Side-chain swaps in a minibinder against a Diacronema lutheri glutaredoxin domain-containing protein

Target sequence: MGDANAGIQILVTAMGSNALQVAETRKLVDLLLNKKVTFEQIDGSSDADLRNKMWEKSGKRSYPQIFLNGEFWGDLDMIQSLVDNNEFDKTFAAYMTGPTPRNTQQE

Starting sequence of the 85-residue binder: HVDPQELIRKYKANIARYERYLEASGDPEIRMLVARLKYLLKKAEETAREGGDQRKLAQNRRLRRQAAGRVEELFREYLEAKAAQ

In silico complex, binder last:
């Protein structure tokens, strides 16, 4: 069975009156892109049902939020802590583009 | 009711054990969960220093139990898969 929740998903907002959460969303996305982490963005303003399920799992109604295999894992503060302690690269290594298989187009 | 010193002791025991699980299995999800437990330990220590708010400690303990339970599940699956080889 395919796993639609596999890997890293982030709950984001591109719209809203909360400028801090929009800015923190952009900071998280930029950090993950710069580190070449593979992730899916879920726009909370576009899918209210999925957003509400994710908020129930995390226990907070904020943006951004980070999920691992469909379960709440952390937020930007946690990511910043890993960066500050020089632990980000080894923690996220398995989810970075470098390990991605390259043979699917030949097969 | 949450005793902050007991909560912190449990975090440290969990982390030490789960680092060994990670070393044995190489499971990247376990690696991510150990990182989460270390962060939650830091937050528990901060809450204890700031007066030990029982609501925050109870939330923190629930999150510890969830992460620890997931690691135990993952490692059990690893051992079962290894035994089937």

The site on this glutaredoxin domain-containing protein included the strand residues Leu68, Phe72 and Trp73, the helical residues Asp77, Met78, Thr91 and Phe92, and nearby loops. The starting binder faced it with its second helix. Binding was never measured; all structures and outcomes came from computational prediction.

The first mutant, R36K, was a predicted improvement. Binder Arg36, in the second helix, had packed against target Trp73 and Met78 and hydrogen-bonded to the Trp73 backbone. Lysine kept these contacts and also bonded to the backbone of target Phe72. Its slimmer tip may have fitted this strand better than arginine's broad one. The mutant became the running best.

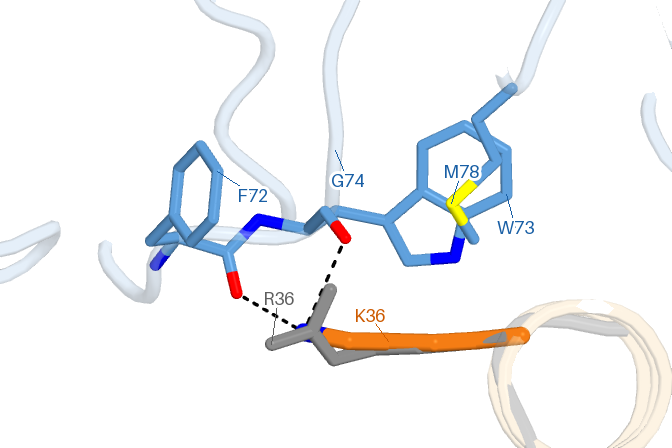
R36K beside target Phe72, Trp73, Gly74 and Met78, with the old side chain gray, the new one orange and target residues blue. In every panel, a dashed line is a polar contact in that particular model; only those that persist from model to model count as bonds in the text.

The L33I mutant had about the same predicted affinity as the running best and was not kept. Both leucine and its isomer isoleucine only grazed target Trp73, suggesting a peripheral position.

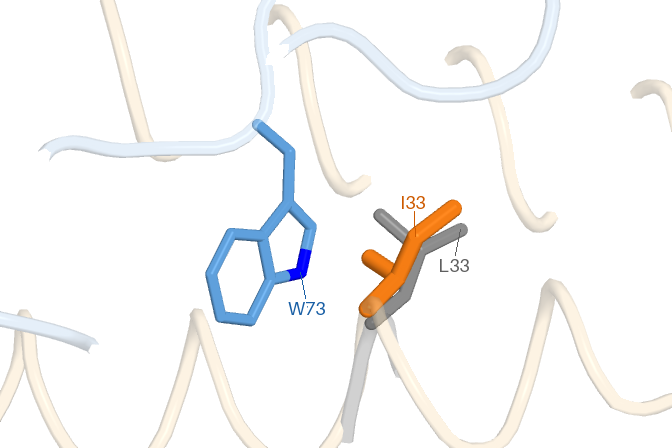
L33I near target Trp73.

According to the model, R31E with Y39F probably impaired recognition. Binder Arg31 had rested on target Thr91, whereas glutamate merely brushed target Lys90. Phe39 retained the tyrosine's packing on target Met78 and Ser81 and added Asp77. Either the lost arginine contact or the missing tyrosine hydroxyl could have been responsible, and both swaps were dropped.

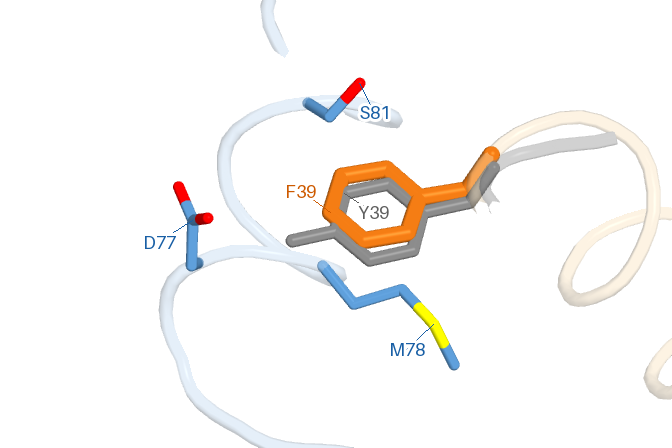
Y39F with target Asp77, Met78 and Ser81.

Y39D was a loss for predicted binding. Aspartate still touched target Met78, but it gave up Ser81 and placed a negative charge near target Asp77. Repulsion and the removal of the ring probably outweighed a new salt bridge between binder Lys43 and Asp77.

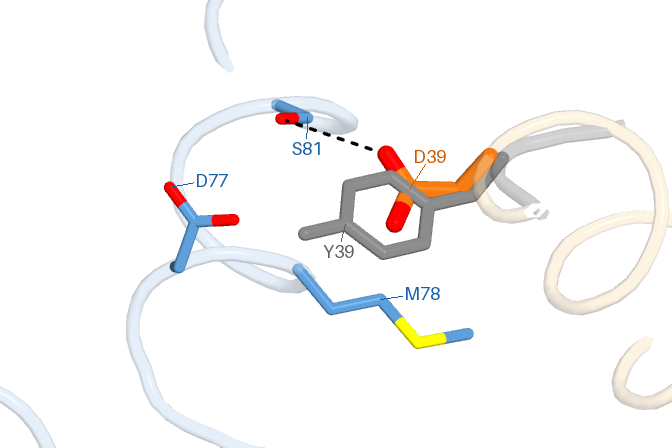
Y39D with target Asp77, Met78 and Ser81.

Combining A35Y and K36H greatly weakened modelled binding. Binder Ala35 had scarcely reached target Leu82 and Thr91, while tyrosine pressed on Glu87 and Thr91. His36 kept the lysine's backbone bonds but packed on target Phe72 in place of Met78. Binder Pro28 also lost its packing on target Tyr95, as did binder Glu29 on target Leu68 and Asn69. The bulky tyrosine may have crowded the interface, although this mutant alone could not separate the swaps.

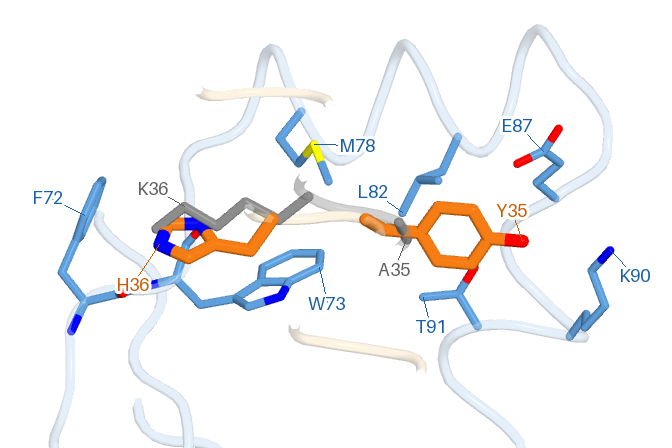
A35Y and K36H among target Phe72, Trp73, Met78, Glu87 and Thr91.

With K36P and K42N, the predicted association deteriorated sharply. Pro36 packed on target Trp73 and Met78 but made no hydrogen bonds to the strand, and Asn42 lost the lysine's marginal contact with target Ser81. The same packing by binder Pro28 and Glu29 disappeared. Proline lacks a backbone NH and tends to distort helices, making it the likelier cause, though it was not tested alone.

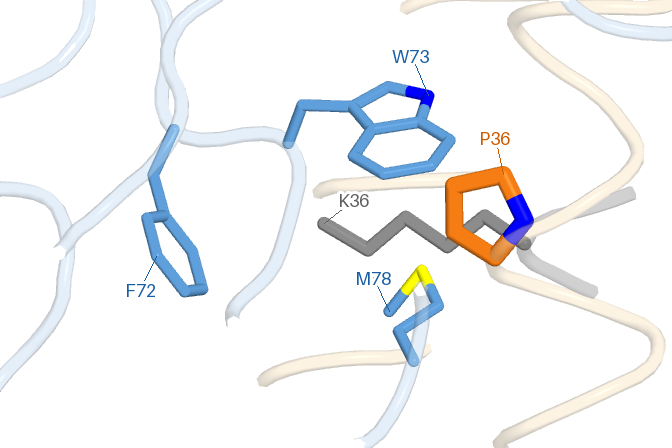
K36P with target Phe72, Trp73 and Met78.

K36H by itself was a neutral change in the prediction and was not retained. Histidine again bonded to the backbone of target Phe72 and Trp73, and binder Tyr39 gained a hydrogen bond to target Asp75. Binder Pro28 and Glu29 shed the same packing as before, with no net cost. This implicated A35Y in the earlier large drop, at least alongside histidine.

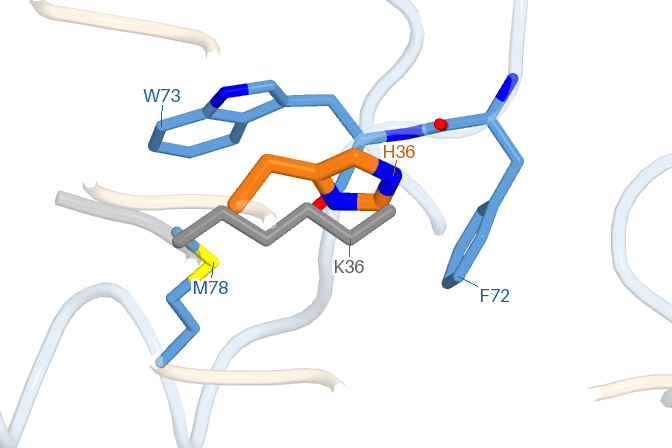
K36H with target Phe72, Trp73 and Met78.

The mutant carrying K36Q and Q59N had higher predicted affinity and became the running best. Gln36 preserved the hydrogen bonds to the target's Phe72 and Trp73 backbone and packed on Trp73, though no longer on Met78. In the binder's third helix, Gln59 had lacked a stable partner, but Asn59 bonded to the backbone of target Ser58. Neighboring binder Arg62 gained a bond to the backbone of target Lys57, while the Pro28 and Glu29 packing again receded. Anchoring the third helix may have helped, but neither swap could be credited individually.

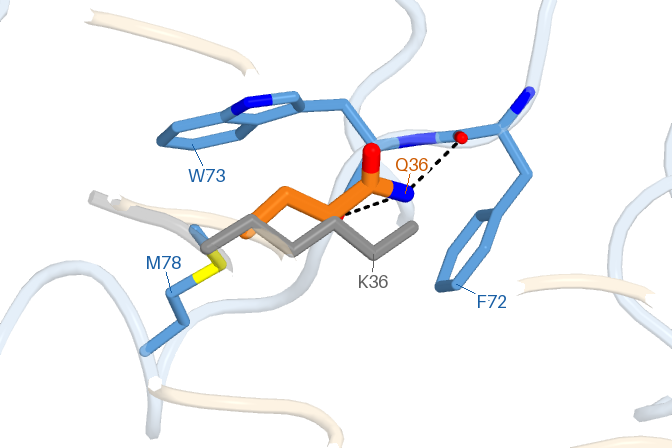
K36Q with target Phe72, Trp73 and Met78.

In the model, M32Y severely impaired recognition. Binder Met32, in the second helix, had nestled among target Leu68, Trp73, Thr91, Phe92 and Tyr95. Tyrosine kept Leu68, Trp73 and a main-chain bond to Trp73, but lost the rest. It also hydrogen-bonded to target Asn69, while binder Glu29 stopped doing so. The rigid ring apparently could not follow the flexible methionine into this largely hydrophobic pocket.

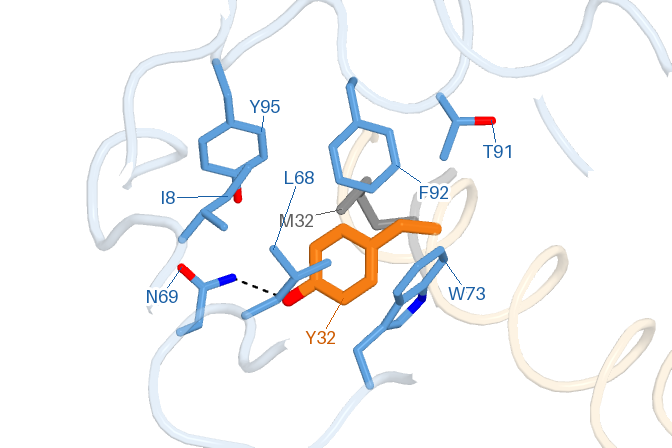
M32Y among target Leu68, Asn69, Trp73, Thr91, Phe92 and Tyr95.

Q36M made little difference to computed binding, and glutamine stayed. Methionine gave up the hydrogen bonds to the target backbone and packed on target Phe72 as well as Trp73. Those bonds therefore seemed dispensable, perhaps because nonpolar contact with the aromatic residues could replace them.

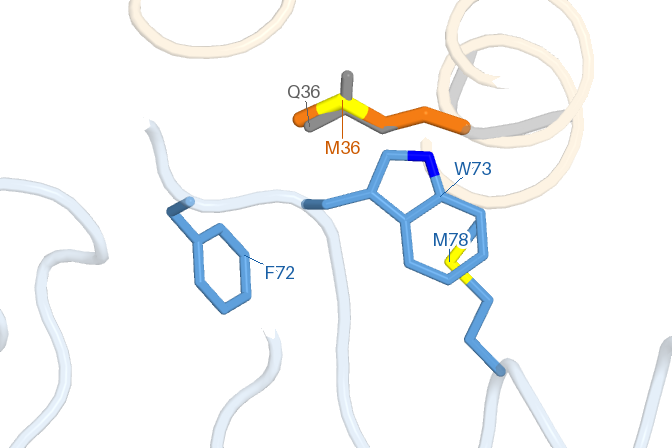
Q36M with target Phe72, Trp73 and Met78.

L63Y weakened predicted binding. Binder Leu63, in the third helix, had packed on target Phe72. Tyrosine kept that contact, leaned on target Ser58 and bonded to its backbone. Binder Arg62 also bonded to Ser58, while binder Asn59 lost its own bond there. The larger ring may have disturbed a better arrangement, but the contacts did not clearly explain the decline.

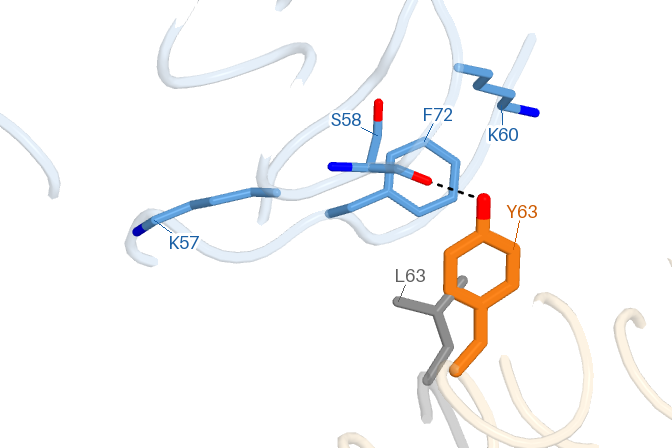
L63Y with target Lys57, Ser58, Lys60 and Phe72.

With K43W and R62M, the modelled association worsened. Binder Lys43 had been in slight contact with target Asp77, whereas tryptophan lay against target Lys60. Met62 could not reproduce the arginine's hydrogen bond to the backbone of target Lys57, and binder Tyr39 lost its bond to Asp77. Losing these polar contacts, or the positive charges, was a plausible cause that could not be assigned to one swap.

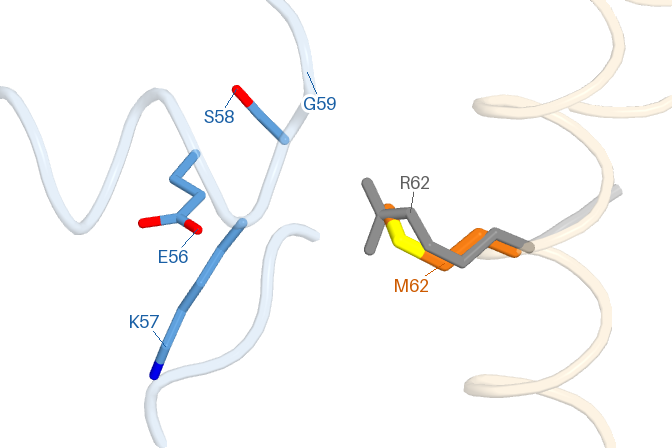
R62M with target Glu56, Lys57, Ser58 and Gly59.

M32Q was a large predicted setback. Glutamine still touched target Leu68 and Tyr95, kept the main-chain bond to Trp73 and added a bond to the Thr91 backbone. However, the methionine's packing on Trp73, Thr91 and Phe92 was gone. As the two side chains are similar in length, the result suggested that the pocket poorly accommodated a polar amide.

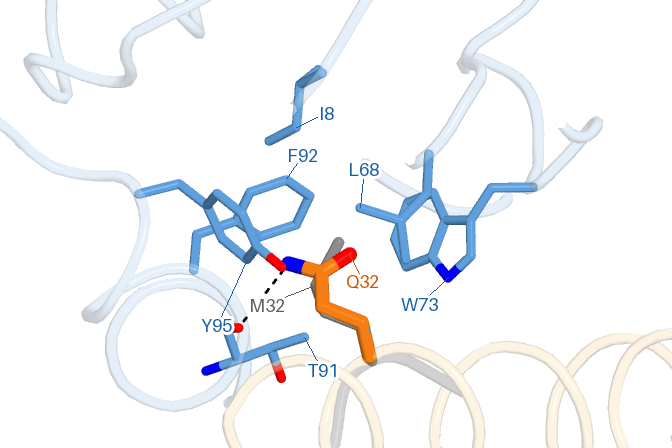
M32Q among target Leu68, Trp73, Thr91, Phe92 and Tyr95.

Y39H with K43R left predicted affinity about level, and neither was adopted. Binder Tyr39 had hydrogen-bonded to target Asp75 and Asp77 and packed on Asp77 and Met78; histidine retained only Met78. Arg43, unlike the lysine, formed salt bridges with both aspartates. One swap may thus have compensated for the other at this acidic patch.

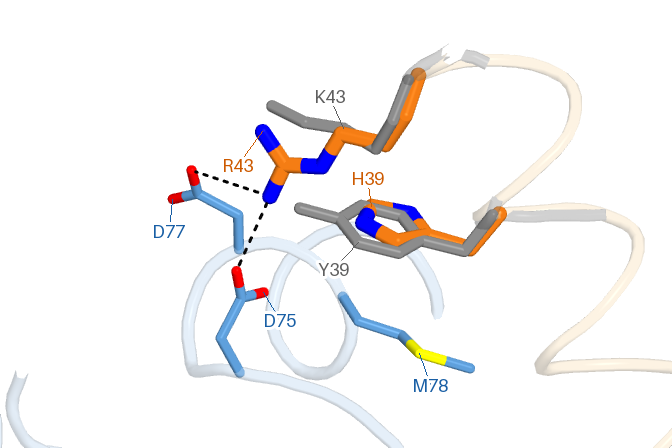
Y39H and K43R with target Asp75, Asp77 and Met78.

L33I, now in the Gln36 and Asn59 background, probably left recognition intact according to the model and was set aside. Isoleucine, like leucine, again only skimmed target Trp73.

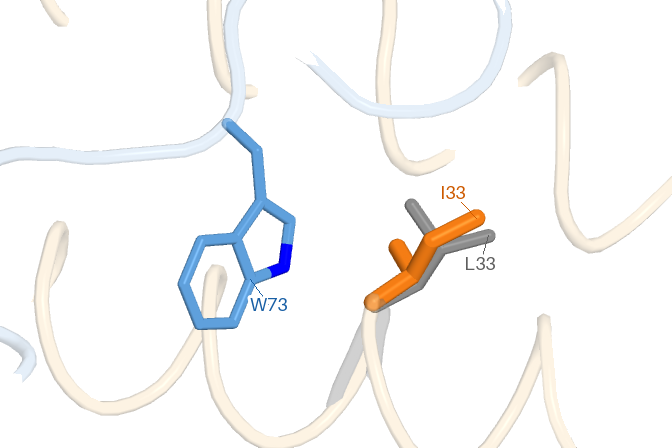
L33I beside target Trp73.

M32V counted as a loss for predicted binding, though a smaller one than M32Y or M32Q. Valine maintained packing on target Leu68, Thr91 and Tyr95 and the main-chain bond to Trp73, but no longer packed on Trp73 or Phe92. It seemed to have the appropriate nonpolar character without the reach.

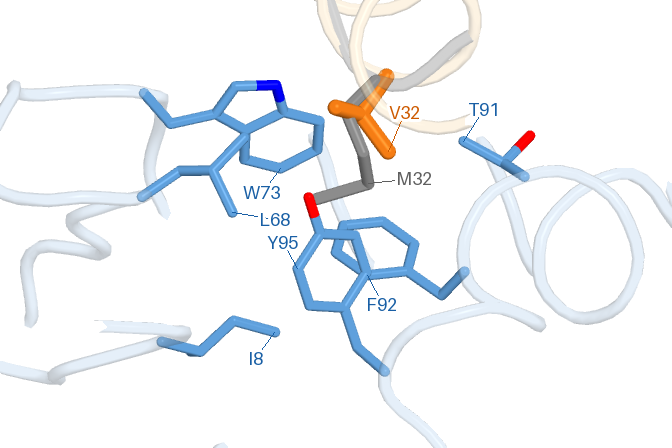
M32V among target Leu68, Trp73, Thr91, Phe92 and Tyr95.

The best design overall carried R36Q, reached by way of lysine, and Q59N. It was predicted to bind far better than the starting design, and its interface was modelled with confidence.

Final sequence: HVDPQELIRKYKANIARYERYLEASGDPEIRMLVAQLKYLLKKAEETAREGGDQRKLANNRRLRRQAAGRVEELFREYLEAKAAQ

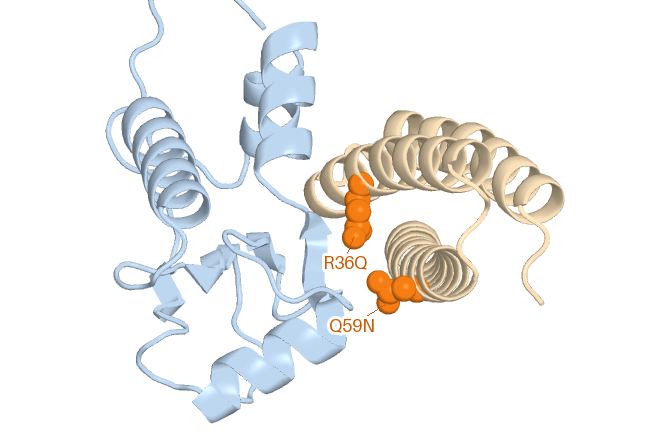
The final complex, with the target pale blue, the binder pale orange and side chains that differ from the start as orange spheres.

Overall, the predictions favored a long, flexible, nonpolar side chain at binder position 32, within the target pocket formed by Leu68, Trp73, Thr91, Phe92 and Tyr95. Methionine outperformed every replacement tried, and it alone packed on Phe92. Position 36, against target Phe72 and Trp73, was more permissive: lysine surpassed arginine, histidine matched lysine, and methionine matched glutamine. Near target Asp75 and Asp77, the predictions favored a hydrogen-bond donor or positive charge, supplied by binder Tyr39 or by Arg43 paired with His39.

In the binder's third helix, the favored design had polar Asn59 and Arg62 bonding to the backbone of target Ser58 and Lys57, with Leu63 on target Phe72. The predictions argued against aromatic, polar or short replacements at binder position 32, a negative charge at 39 and tyrosine at 63. On evidence from paired swaps only, they also disfavored bulk at 35 and proline at 36.